# Mutating a minibinder against a toxin-antitoxin translational repressor

The target is the cytotoxic translational repressor of a toxin-antitoxin stability system from *Desulfitobacterium*.

Target sequence: MNEFQKEGECVYLVLMTKTADRELNKLPSDIRHKIESSILGLKTWQGNIIKLSGTKNEYRLREGKYRVLFILENGTLYIAGIDDRKDVYRKRG

Starting binder: QRRTATFRVWLRGLDGKPEKVSREQVARAARVIAKHGIPIADVDEFARAINSAPLRGKYVTVEVPIQ

Backbone model:
Amino acid sequence: MNEFQKEGECVYLVLMTKTADRELNKLPSDIRHKIESSILGLKTWQGNIIKLSGTKNEYRLREGKYRVLFILENGTLYIAGIDDRKDVYRKRG
Amino acid sequence: QRRTATFRVWLRGLDGKPEKVSREQVARAARVIAKHGIPIADVDEFARAINSAPLRGKYVTVEVPIQ
């Protein structure tokens, strides 16, 4: 349980880069809507969440064959990538 | 020579209405974003952009300078 959930705080900002947004918009509409709904569920820590080994605050949200790489820190939910590959952050440098 | 980054930002309050973000919330977000490779040049400008952008459904889209 992270500190903001311990004190009852909610995620205040959900942000994604234009690149992540573009990746999401490439998907068929039914899959895109499911992923968008799952991302919003992260505001209350809902979903199939896997913490990335050897990192702080980096996670994956699994939705079907897709993985959403996100960072959750200090009330900020930052969407870094959406892909069916394991190592999305390396593609962004 | 001006470099920018673009973000989609969701601004839902507890009652489903959009809420303005505080400078402090944006400063915390900017630090997270900077740790991951996008250093925001001006937090006050970022906050103003978020708070003044037209709402499209549940989010705003903002373009802000980066360092």

Every structure and binding outcome here comes from computation, with no experimental measurement behind it.

## Trial 1

Binder V32 rests against target E73 and T76, while binder F46 grazes target L15. Do V to L at position 32 and F to Y at position 46 strengthen, weaken or preserve predicted binding?

They weaken it greatly, by this estimate, and the parent stays. No reliable complex emerges, so contacts cannot explain the loss.

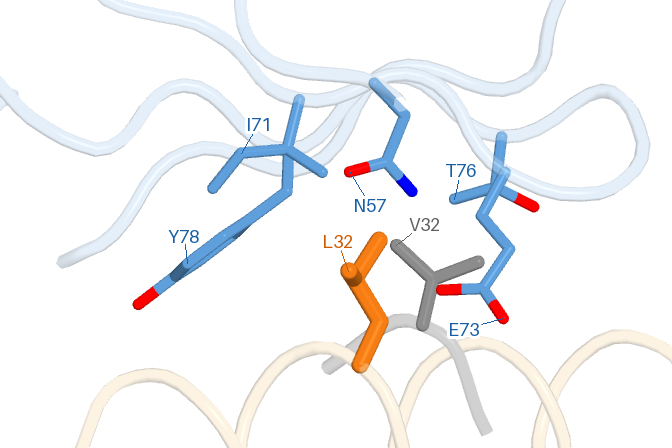
V to L at position 32 near target E73 and T76, with the old side chain gray, the new orange and target residues blue. Throughout, dashed lines are the polar contacts of just the one model drawn; only those that persist from model to model count as bonds in the text.

## Trial 2

The binder's L14 has no steady contact, while its A29 and I33 meet target T76 and Y78, respectively. What is the net effect of L to K at position 14, A to M at position 29 and I to V at position 33?

A large predicted loss, so all are dropped. The methionine reaches target L13, and the valine only brushes target L15. Resizing both side chains may seat the first helix poorly.

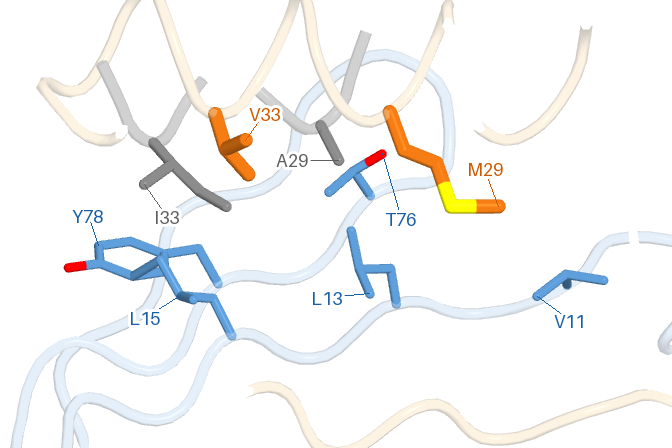
A to M at position 29 and I to V at position 33, near target L13, L15, T76 and Y78.

## Trial 3

Binder W10, in the first strand, pairs backbones with target V14 and lies against target V14, M16 and L40. Binder R12 grazes target K43, and binder R31 has no steady partner. Do W to P at position 10, R to I at position 12 and R to E at position 31 make a weaker or stronger binder?

Stronger, the prediction says, and this becomes the parent. Proline loses the pairing but fits against target V14, L40 and K43, while binder E19 gains a salt bridge to that lysine. The isoleucine and glutamate touch only lightly. Removing an arginine near target K43 may ease repulsion, though no mutation can be credited alone.

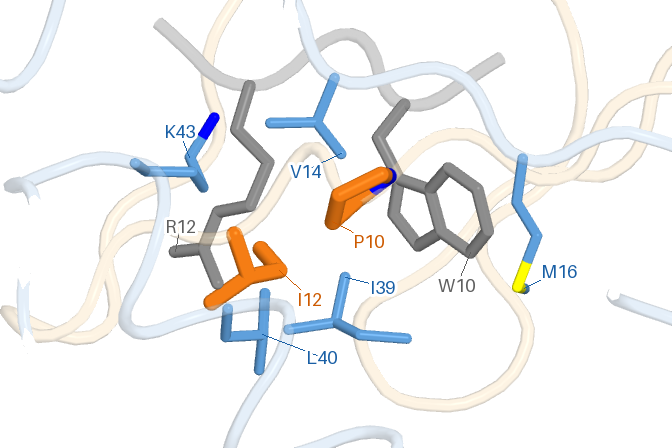
W to P at position 10 and R to I at position 12, near target V14, L40 and K43.

## Trial 4

Binder loop residue L14 now skims target T44 and Q46. Where does L to A at position 14 land relative to the parent?

Above it in predicted binding, so alanine is kept. It makes no steady contact, but the binder's I33 and Y59 gain packing against target L15 and I39, respectively. The benefit is probably indirect.

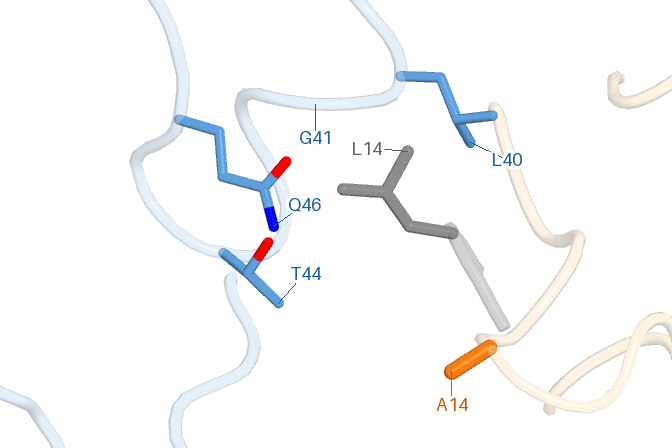
L to A at position 14, near target T44 and Q46.

## Trial 5

Binder P10 sits against target V14, L40 and K43, binder E31 grazes target N74, and binder Y59 covers target E36 and I39. What should P to D at position 10, E to K at position 31 and Y to L at position 59 do to binding?

They are expected to weaken it sharply and are discarded. The binder shifts, and aspartate replaces its E19 as the salt-bridge partner of target K43. Leucine, lacking a hydroxyl, loses the hydrogen bond to the target E36 backbone. Either change could contribute.

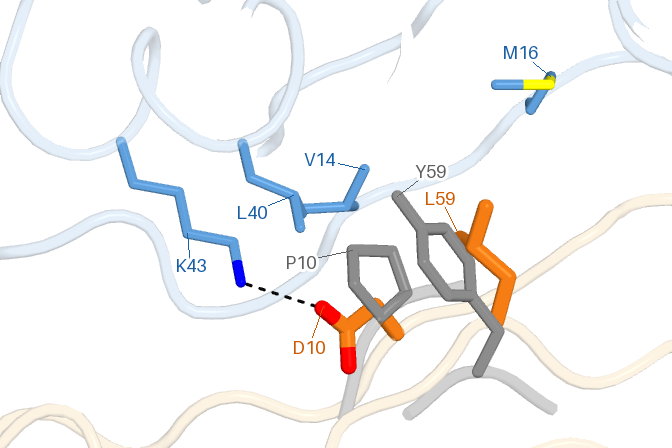
P to D at position 10 and Y to L at position 59 near target V14, M16 and K43, with the old binder overlaid on the new pose.

## Trial 6

In the binder's first helix, V26 brushes target L13, and I33 leans on target L15 and Y78. What is the expected outcome of V to I at position 26 and I to P at position 33?

Improved predicted binding, and both carry forward. Their partners are unchanged, but the binder's I12, V21 and R28 gain contacts with target L40, L13 and N74, respectively. Proline often disrupts helices, yet might adjust this one usefully; its effect is not isolated.

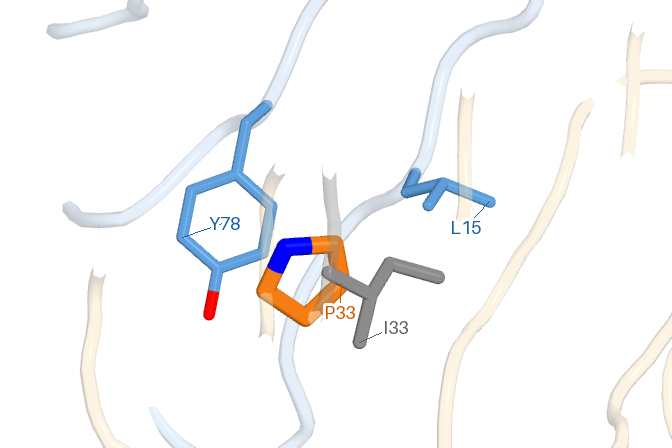
I to P at position 33, near target L15 and Y78.

## Trial 7

Binder loop residue E19 forms a salt bridge with target K43. Does E to I at position 19 strengthen, weaken or preserve binding?

It weakens it greatly, by this prediction, and the parent stands. Isoleucine meets target C10 instead, and binder P10 loses its packing on target K43. The charge pair probably anchors this region.

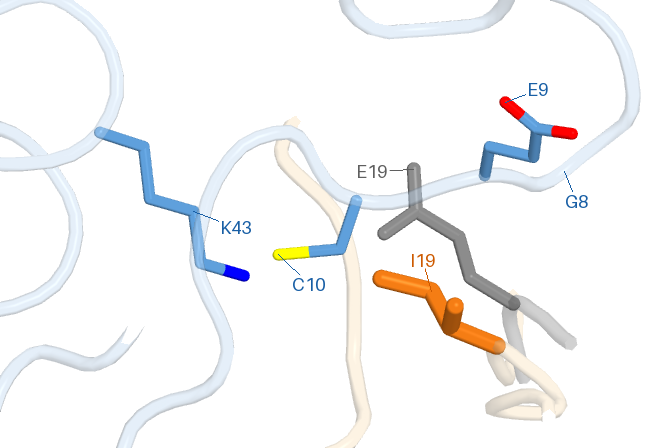
E to I at position 19, near target C10 and K43.

## Trial 8

Binder P10 nestles among target V14, L40 and K43, while binder Q25 skims target Y12 and its neighbors. What is the net effect of P to F at position 10 and Q to K at position 25?

A large computed loss; neither is kept. Phenylalanine restores backbone pairing with target V14, and lysine rests on target Y12. However, binder Y59 loses its hold on target E36 and I39, possibly outweighing those gains.

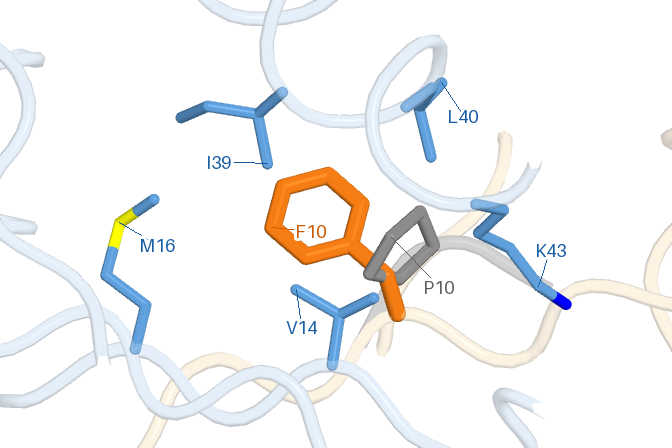
P to F at position 10, near target V14, M16 and L40.

## Trial 9

Binder E19 pairs with target K43, and binder H36 lies against target I71 and Y78. Do E to I at position 19 and H to R at position 36 make a weaker or stronger partner?

Weaker, as modelled, so the parent remains. Isoleucine touches target K43 without a salt bridge, while arginine keeps histidine's packing and adds a bridge to target E73. The loss is milder than in trial 7, suggesting that arginine partly compensates.

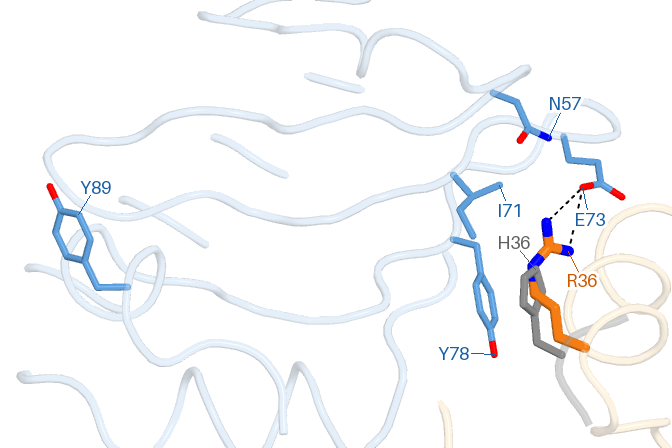
H to R at position 36, near target I71, E73 and Y78.

## Trial 10

Binder P10 contacts target V14, L40 and K43. Where does P to A at position 10 land relative to the parent?

Far below it in predicted binding, so proline stays. Alanine pairs backbones with target V14 but loses the other packing, and binder E19 loses its salt bridge. Proline's rigid ring seems worth more here than that backbone hydrogen bond.

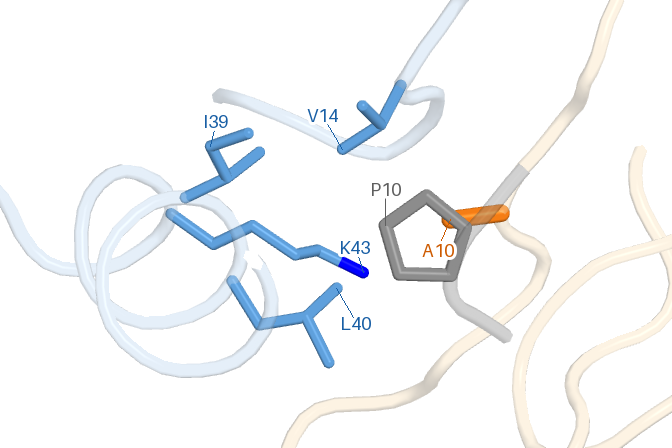
P to A at position 10, near target V14, L40 and K43.

## Trial 11

Binder P10 occupies that same patch, binder E31 hydrogen-bonds to target N74, and binder K35 bridges to target E73. What should P to Y at position 10, E to R at position 31 and K to R at position 35 do?

They are predicted to weaken binding severely and are dropped. Tyrosine hydrogen-bonds to target V14 and E36, and position 35 keeps its bridge. Losing the bonds to target N74 and the bridge to target K43 probably costs more.

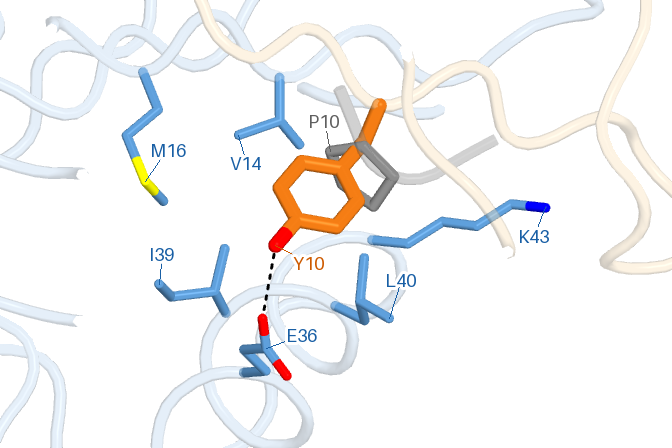
P to Y at position 10, near target V14, E36 and L40.

## Trial 12

Binder L11 grazes target L13 and K43, while the binder's E19 and E31 engage target K43 and N74. What is expected from L to V at position 11, E to Y at position 19 and E to N at position 31?

Greatly diminished predicted binding, leaving the parent in place. Tyrosine lies against target V11 and K43, while valine and asparagine find no steady partner. Aromatic packing may be a poor substitute for the lost polar bonds.

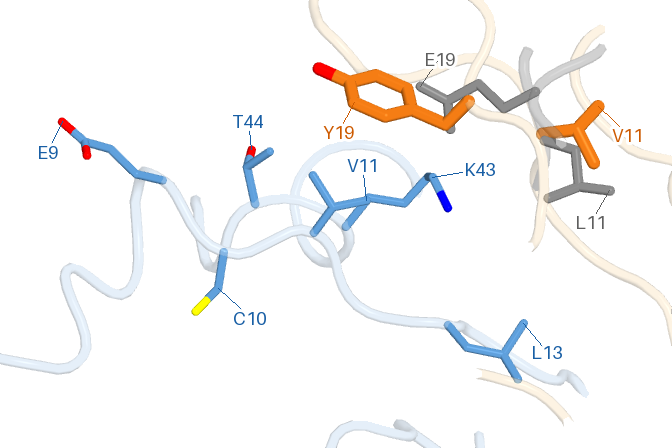
E to Y at position 19 and L to V at position 11, near target V11, L13 and K43.

## Trial 13

Binder E19 bridges to target K43, binder Q25 skims the target around Y12, and binder I50 has no steady contact. Do E to S at position 19, Q to E at position 25 and I to F at position 50 strengthen, weaken or preserve binding?

They weaken it greatly, by computation, and are discarded. No dependable pose is found, so the cause is uncertain, though serine cannot form a salt bridge.

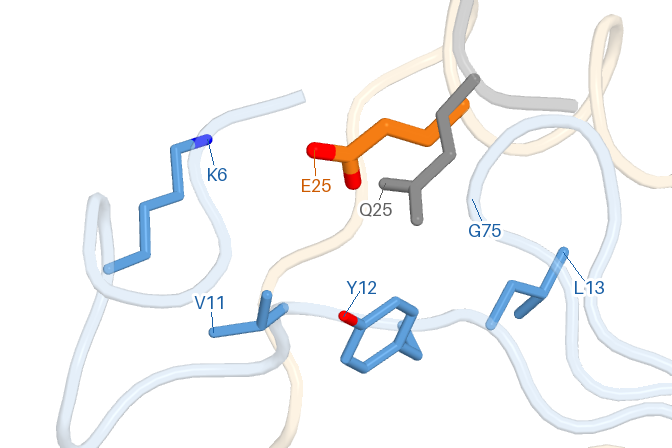
Q to E at position 25 near target V11, Y12 and L13, with the variant overlaid on the parent's pose.

## Trial 14

Binder R8 pairs backbones with target M16 and forms salt bridges with target D21 and E36. What is the net effect of R to Q at position 8?

A large predicted loss, so arginine stays. Neutral glutamine keeps the pairing and packing but neither bridge, and binder Y59 loses contacts too. This acidic patch probably needs a positive charge.

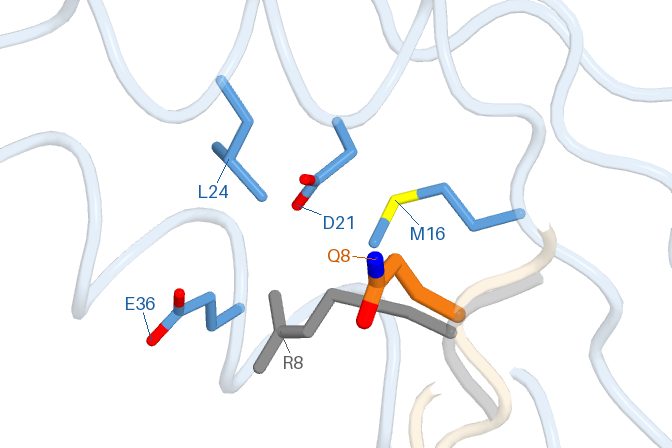
R to Q at position 8, near target M16, D21 and E36.

## Trial 15

Binder P10 meets target V14, L40 and K43, and binder E31 bonds to target N74. Do P to F at position 10 and E to D at position 31 make a weaker or stronger partner?

Much weaker, in the model; neither is kept. Backbone pairing extends to target V14 and Y12, but the shorter aspartate only grazes target N74, and binder E19 loses its bridge. The extra pairing may reposition the binder's loop unfavorably.

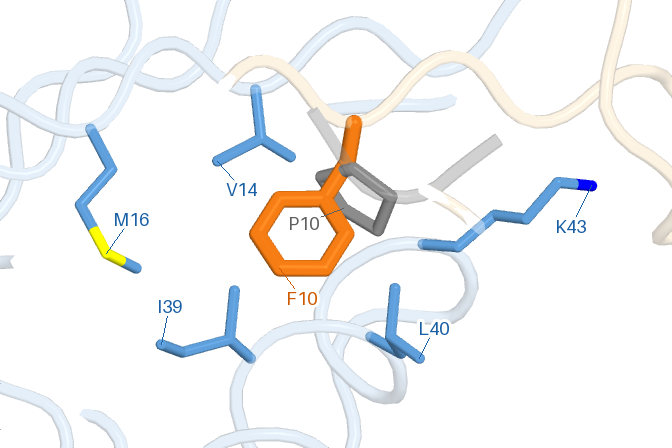
P to F at position 10, near target V14, L40 and K43.

## Trial 16

The binder's F7 and L11 lightly touch the target's L13–T17 strand, and its E31 bonds to target N74. Where do F to L at position 7, L to H at position 11 and E to N at position 31 leave the design?

Far below the parent in predicted binding, so they are dropped. Without a trustworthy pose, contacts offer no explanation.

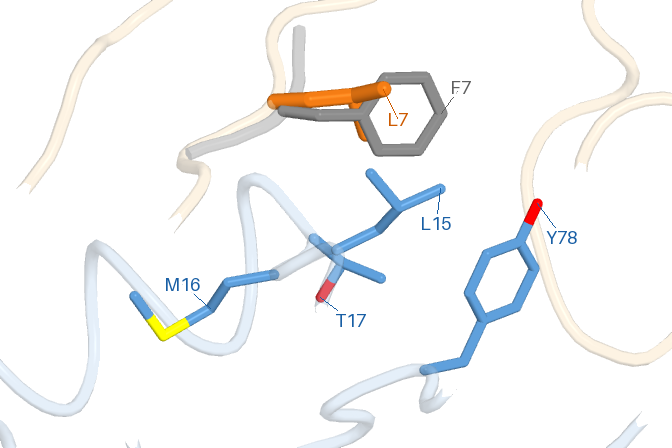
F to L at position 7, near target L15, T17 and Y78.

## Trial 17

The binder's F7 and V9 skim that same strand, while its Y59 holds target E36 and I39. What should F to Y at position 7, V to W at position 9 and Y to S at position 59 do?

They are expected to weaken binding greatly, and the parent stands. No reliable complex emerges. Tryptophan might crowd the strand, and serine might be too short to replace tyrosine.

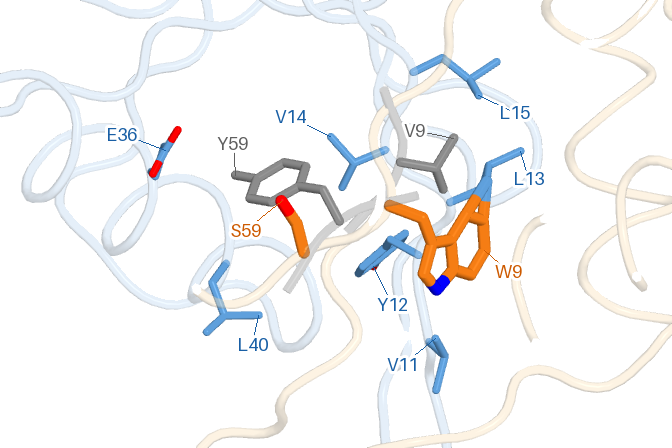
V to W at position 9 and Y to S at position 59, near target L13, L15 and E36.

## What does this target want from a binder?

The best design combines trials 3, 4 and 6. Its interface is confidently modelled, and its predicted binding is far better than the starting binder's.

Final sequence: QRRTATFRVPLIGADGKPEKVSREQIARAAEVPAKHGIPIADVDEFARAINSAPLRGKYVTVEVPIQ

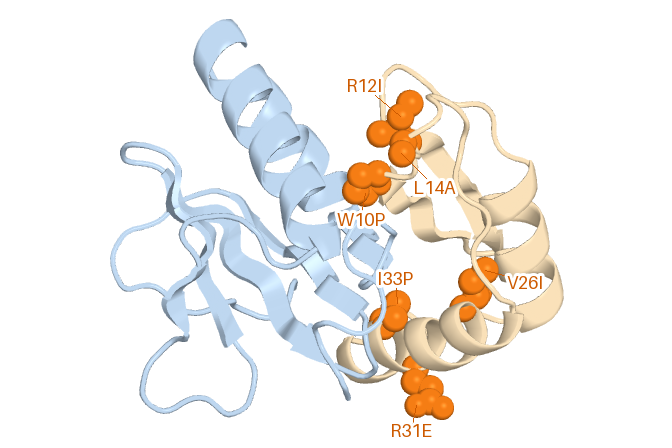
The final complex, with the target pale blue, the binder pale orange and side chains that differ from the start as orange spheres.

The predictions favor a binder strand that pairs with target M16 and K18, supported by three side chains. Arginine at position 8 meets the acidic target D21 and E36. Proline at 10 fits against target V14, L40 and K43, and glutamate at 19 pairs with that lysine. At loop position 14, alanine is preferred to leucine.

With less direct evidence, they favor tyrosine at 59 against target E36 and I39, compact nonpolar residues at 29, 32 and 33 over target L15, T76 and Y78, glutamate at 31 beside target N74, and a positive charge at 35 for target E73.

They disfavor removing the charge at binder position 8 or 19, and replacing proline at 10, even when the replacement adds a backbone hydrogen bond.